# Mutating a minibinder against a Staphylococcus DUF7659 protein

The target, a DUF7659 family protein from Staphylococcus, or possibly one domain of it: MESYRKLKERHQKEFNELPLFFAFDDEQYKRGLKKVNATKDTKIVQISGMCYCKASDSQKVIDLLKRHQREHLDNMIASRDYIYNMISYELANKEYHFSRDLDDVLSDCVPEEAYGIVPNISNIIKEAVKDYEANVG

The starting minibinder, 75 residues long: MDFNLSDADLEFILKNIREVESGSLEEEIKEESKEAQEEIIEELGITPEELDELVDSDAPEELMAKIVRILRRRR

Backbone model:
Amino acid sequence: MESYRKLKERHQKEFNELPLFFAFDDEQYKRGLKKVNATKDTKIVQISGMCYCKASDSQKVIDLLKRHQREHLDNMIASRDYIYNMISYELANKEYHFSRDLDDVLSDCVPEEAYGIVPNISNIIKEAVKDYEANVG
Amino acid sequence: MDFNLSDADLEFILKNIREVESGSLEEEIKEESKEAQEEIIEELGITPEELDELVDSDAPEELMAKIVRILRRRR
Repeated sequence: MESYRKLKERHQKEFNELPLFFAFDDEQYKRGLKKVNATKDTKIVQISGMCYCKASDSQKVIDLLKRHQREHLDNMIASRDYIYNMISYELANKEYHFSRDLDDVLSDCVPEEAYGIVPNISNIIKEAVKDYEANVG
Repeated sequence: MDFNLSDADLEFILKNIREVESGSLEEEIKEESKEAQEEIIEELGITPEELDELVDSDAPEELMAKIVRILRRRR
């Protein structure tokens, strides 16, 4: 099983290989169209609000996003250590020691559905937070 | 940065996939994009110029997740 950090690294590489672009204004949009070799006759779809790709590539994008989500959730279901290490990493990454905003940490890495299907997830989270606080004071 | 999409995030993406003009962005999309950009800049602690650079390079998967979450919150 890949660790959380290795999974994130692989997912990022795979995502960067997708033929898609982000755009928040017309200038960015026109640059993005050139990046994906679109012409005026090319059909473009909006995937996630500000993310775009050629219509012919949309299924490839969606399939990868679904696979990434499934792989993460499957690791959480299969391994308490995966969850513990994930929470520990994100507590540090989000500077929880300063923010004390646990919801911010959890919302970024724990899918909503995990709370209903991952055994003992609340206890695993509590353990990781307790250990984090004990180590950083 | 958030690297993980939930079932709700994916459902939102799938429900909102739509064909758009290949030349320029529709005005409704421009307005929504401006609002989302402002939230992303604040949340990431970056400048508009840094966001512009980010969209031109290896944009992270978490950028997509951030956008989805912003749009879902506005519903």

The site centered on a hydrophobic surface formed by the target's F15, F22, F24 and M50, which the binder covered with its second, third and fourth helices. Alongside, a short binder strand paired with the target's strand at I44 to I47, and the first binder helix leaned on the target's I62, L65 and Q69.

Every structure and outcome here reflects a computer model's reading of the interface, not a measurement at the bench. Each variant was built on, and compared with, the best design so far, called the reference.

## E21M+L51P

With E21M+L51P, predicted affinity fell sharply, and the starting design remained the reference. The binder's E21 had made a backbone hydrogen bond to target Y29, while its L51 rested on target F24. The variant could not be placed reliably, leaving its contacts unknown. Proline may have disrupted the third helix, but neither mutation was tested alone.

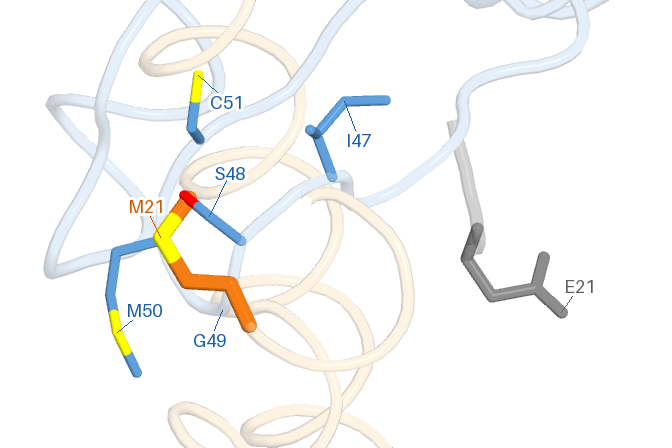
E21M overlaid on the earlier pose, with the old side chain gray, the new one orange and target residues I47 to C51 blue. Only one of the repeated predictions is pictured each time, with dashes for its possible hydrogen bonds; the text follows the consensus of the predictions, so the two can differ.

## E61L

E61L left computed binding about the same and was not kept. In the fourth helix, leucine preserved the backbone hydrogen bond to target Q12 and the contact with target F15. It gave up a hydrogen bond to target H68, which was apparently dispensable.

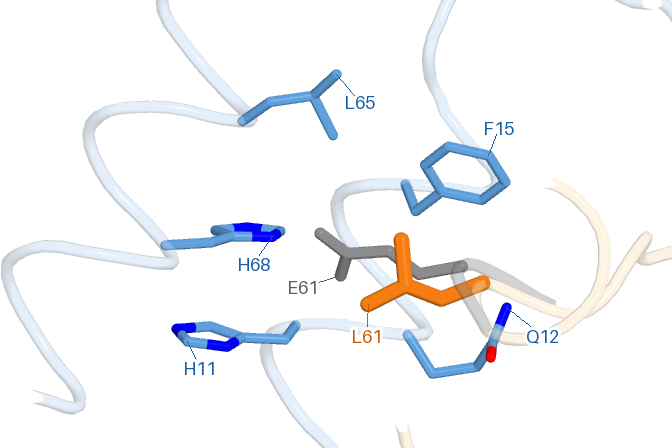
E61L beside the target's Q12, F15 and H68.

## R18I+L25F

R18I+L25F came out behind in the prediction and was dropped. Isoleucine maintained the strand pairing with target Q46 but replaced a side-chain hydrogen bond with packing. The loop phenylalanine reached further, onto target A23 and F24, yet salt bridges to target D26 and E112 disappeared elsewhere. These polar losses may have outweighed the added contact.

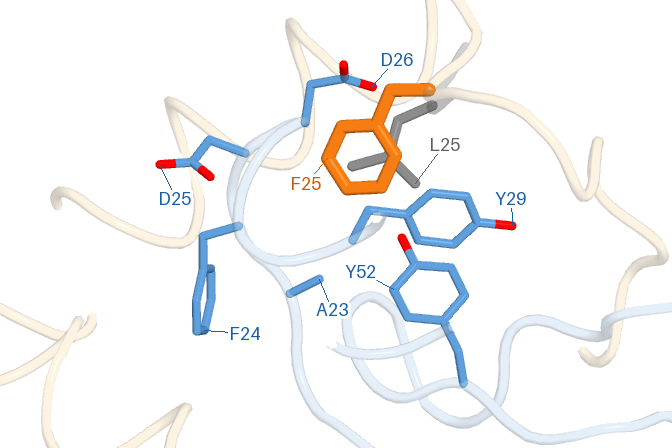
L25F among the target's A23 to D26, Y29 and Y52.

## N16L+E19A

Computed binding went down with N16L+E19A, so the reference stood. On the binder's strand, alanine removed a salt bridge to target K43, while the loop leucine, like the asparagine before it, only grazed the target. The lost charge pair is a plausible but unproven cause.

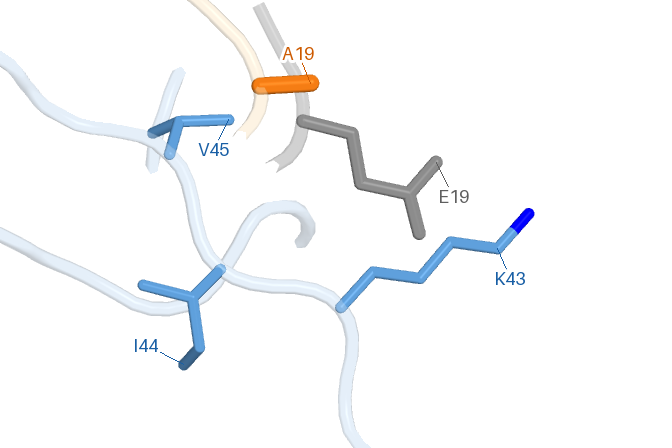
E19A near the target's K43, I44 and V45.

## S33E+M64V

S33E+M64V finished level in the prediction and was set aside. In the second helix, glutamate traded contact with target F24 for hydrogen bonds to target Q46, Y52 and the M50 backbone. In the fourth, valine still touched target F15 and F22 but no longer reached C51 or L65. Gains and losses may have canceled.

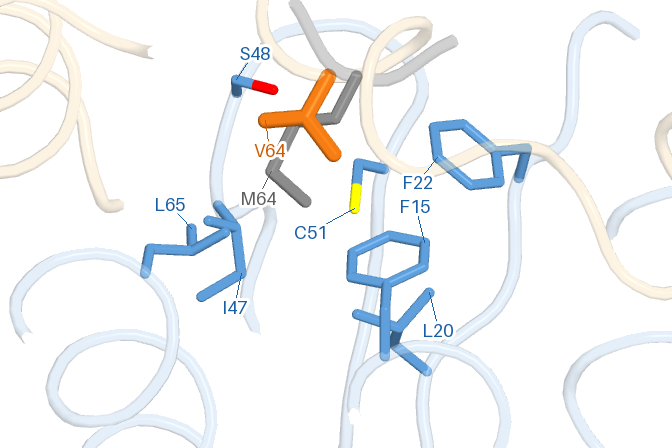
M64V with the target's F15, F22, C51 and L65.

## D7P+S33A

Predicted affinity rose with D7P+S33A, which became the reference. The binder's D7 had hydrogen-bonded to target Q69 but sat near the like charge of target E113. Proline, which often suits the start of a helix, lay against target C109 and P111 instead. Alanine retained serine's contacts with target F24 and M50. Either less repulsion or a better match to that nonpolar patch could explain the gain.

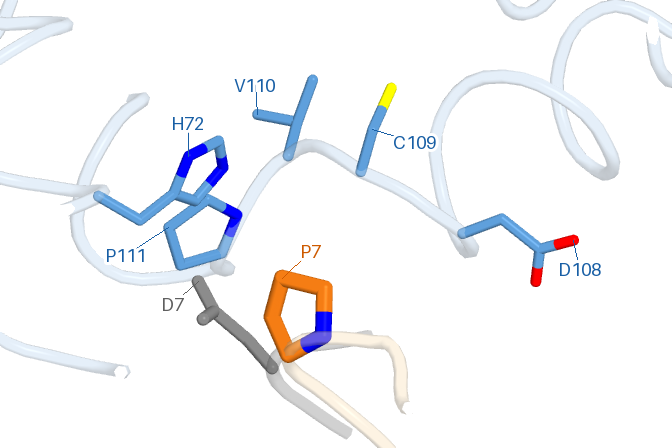
D7P near the target's C109 and P111, with the old binder overlaid on the new pose.

## M64I

M64I lowered predicted affinity and was discarded. Both side chains touched target F15, F22 and C51, but isoleucine exchanged target I47 for S48, and the binder's E61 lost its hydrogen bond to target Q12. Flexible methionine may fit here better than a branched residue; any similar cost of valine earlier could have been masked by S33E.

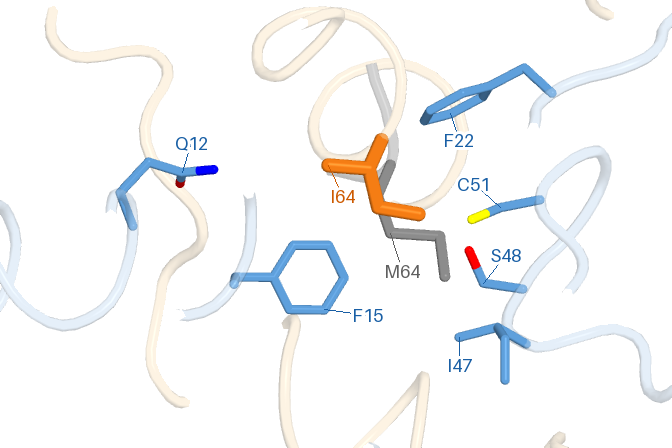
M64I amid the target's F15, F22, I47, S48 and C51.

## N4S+Q37R

N4S+Q37R made little difference to computed binding, and the reference held. In the binder's opening loop, asparagine had rested on target K8 and bonded to its backbone; serine offered just a hydrogen bond to that residue. In the second helix, arginine lay against target F24 as glutamine had, finding no partner for its charge.

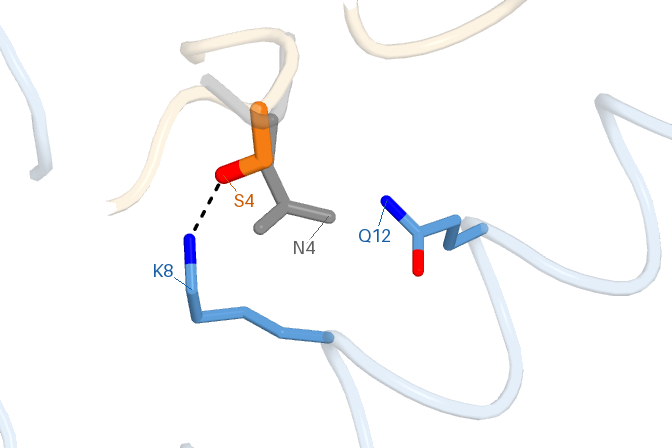
N4S beside the target's K8 and Q12.

## V20L+M64W

V20L+M64W fell behind in the prediction and went no further. Leucine preserved the backbone pairing with target I44 and added contact with target Y29. Tryptophan gained target L20 and a hydrogen bond to the target's S48 backbone. However, the binder's E21 and E61 lost hydrogen bonds to target Y29 and Q12, suggesting that the extra bulk displaced neighbors.

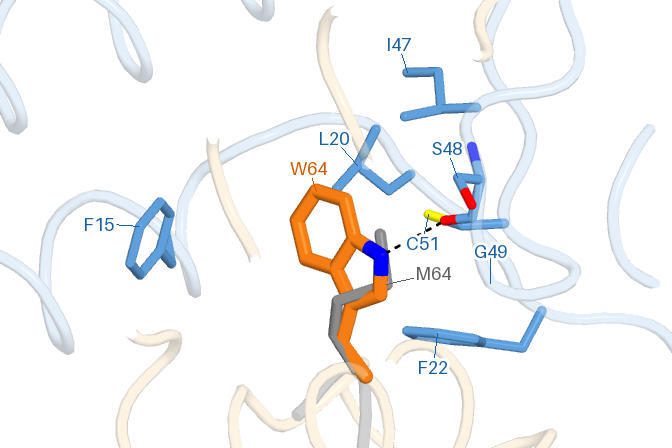
M64W with the target's F15, L20, F22 and S48.

## N4S+E61Y

Predicted affinity held steady with N4S+E61Y, which was not adopted. Serine again hydrogen-bonded to target K8. Tyrosine covered target Q12 and F15 as glutamate had, but without the hydrogen bond to Q12. Together with E61L, this suggested that binder position 61 tolerated quite different side chains.

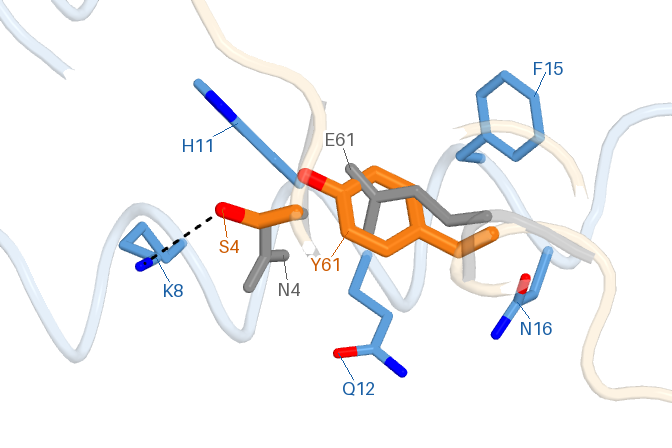
E61Y and N4S along the target's K8, Q12, F15 and N16.

## K30R+A36V

K30R+A36V came out ahead in the prediction, and both second-helix mutations were carried forward. Arginine preserved lysine's salt bridge to target D26. Where alanine had only brushed target F24, valine pressed against both F24 and M50. Filling that hydrophobic gap seems the likelier explanation, although arginine's contribution was never separated out.

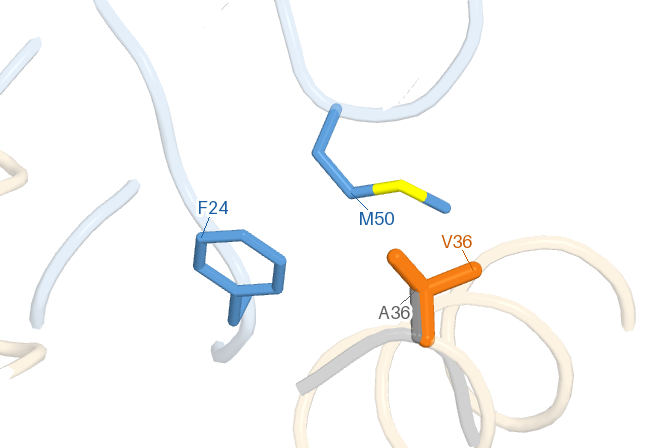
A36V next to the target's F24 and M50.

## L10I

Computed binding scarcely moved with L10I, so leucine stayed. In the first helix, isoleucine retained contact with target Q69 and added target L65. That extra hydrophobic contact brought no evident benefit.

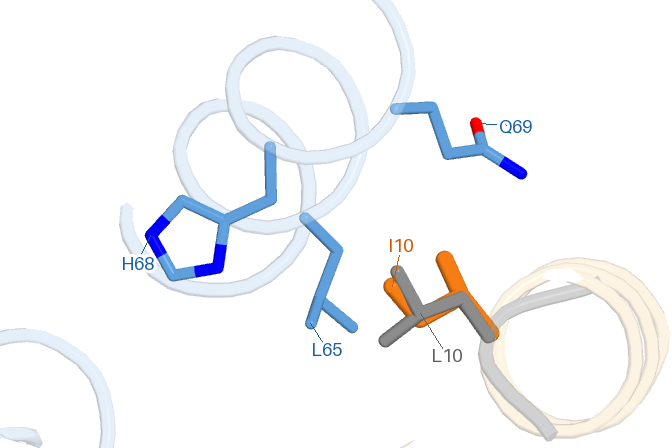
L10I facing the target's L65, H68 and Q69.

## P60K

Computed binding went up with P60K, making it the new reference. At the start of the fourth helix, proline had touched target N16 and F22. Lysine kept both, added target F15 and a backbone hydrogen bond to target N16, and bonded to the backbone of target L18 and L20. Its long hydrocarbon stem probably suited the aromatic rings, while its amino tip could reach carbonyls in the target's loop. Elsewhere, the binder's D56 gained a salt bridge to target K35.

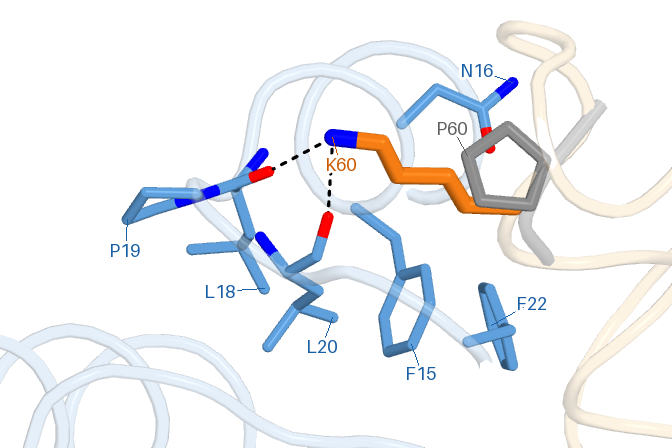
P60K with the target's F15, N16, L18, L20 and F22.

## S22I

S22I left predicted affinity essentially unchanged and was not retained. The loop serine had hydrogen-bonded to the backbone of target K40 and T42. Isoleucine instead nestled against those residues and target L33 and I44, apparently an even trade of polar for nonpolar contact.

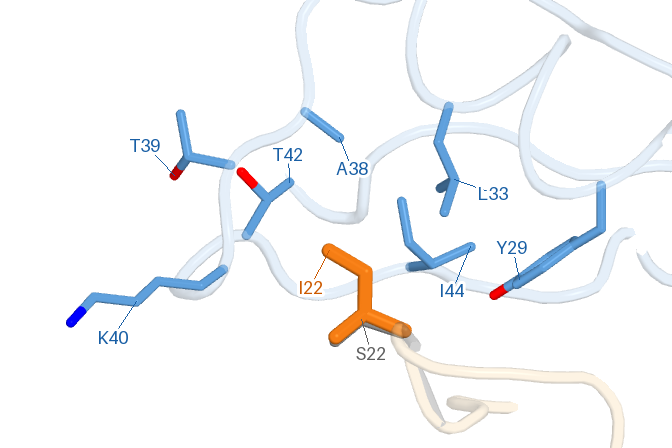
S22I among the target's L33, K40, T42 and I44.

## I17V

I17V roughly tied with the reference in the prediction and did not replace it. On the binder's strand, the shorter valine held on to target I47 but lost V45 and I62. New contacts from the first helix to target V110 and L65 may have compensated.

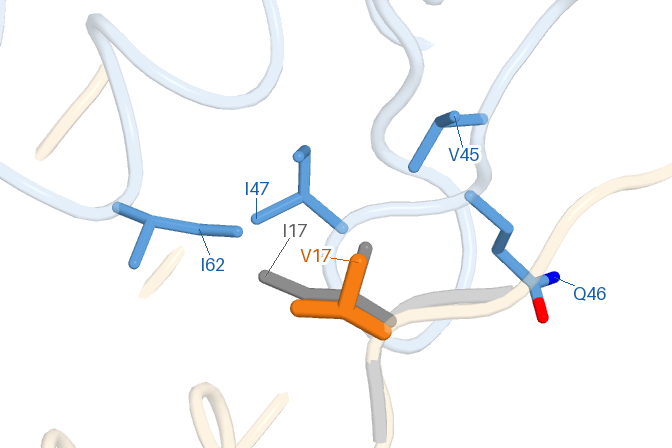
I17V near the target's V45, I47 and I62.

## N16E+I29M

With N16E+I29M, computed binding stayed about where it was, and the reference was kept. Glutamate gave up asparagine's backbone pairing with target S48. In the second helix, methionine settled on target Y52, which isoleucine had hardly reached. The two effects may have offset each other.

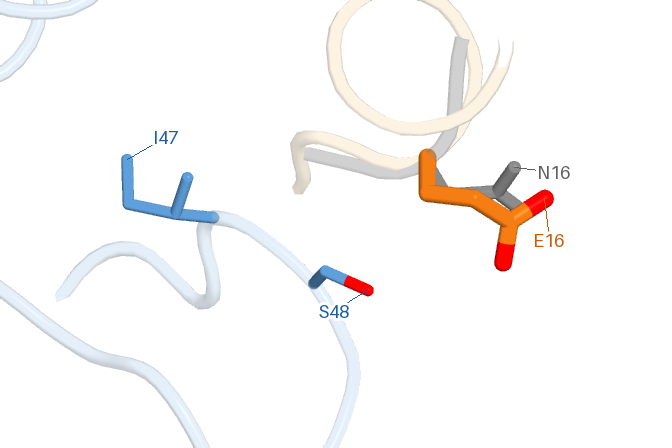
N16E beside the target's I47 and S48.

## The final design and what this target wants

The best design carried D7P+K30R+S33A+A36V+P60K and came out far ahead of the start in the prediction, with a confidently modeled interface.

Its sequence: MDFNLSPADLEFILKNIREVESGSLEEEIREEAKEVQEEIIEELGITPEELDELVDSDAKEELMAKIVRILRRRR

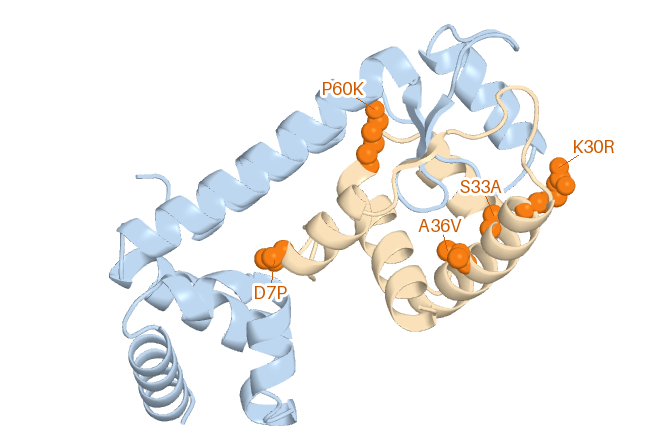
The final complex, with the target pale blue, the binder pale orange and side chains that differ from the start as orange spheres.

The predictions favored close nonpolar cover of the target's F15, F22, F24 and M50. The binder supplied it with small A33 and V36 and larger I40, L51, V55, L63, M64 and I67. Polar contacts surrounded this core: the binder's R18 and V20 paired with the target's strand, and its R30, D52 and D56 met opposite charges on target D26, R31 and K35. The only gain traced to a single mutation came from lysine at binder position 60, which combined packing with hydrogen bonds to the target's backbone. Proline at 7, replacing an acid near target E113, was favored together with A33.

The predictions argued against isoleucine at binder position 64, where methionine was never bettered. Less certainly, because the mutations came in pairs, they disfavored tryptophan there, proline at 51 in the third helix, and removal of the charged strand residues R18 and E19. Binder positions 10, 17, 22 and 61 tolerated the substitutions tried, and added contact did not by itself ensure higher predicted affinity.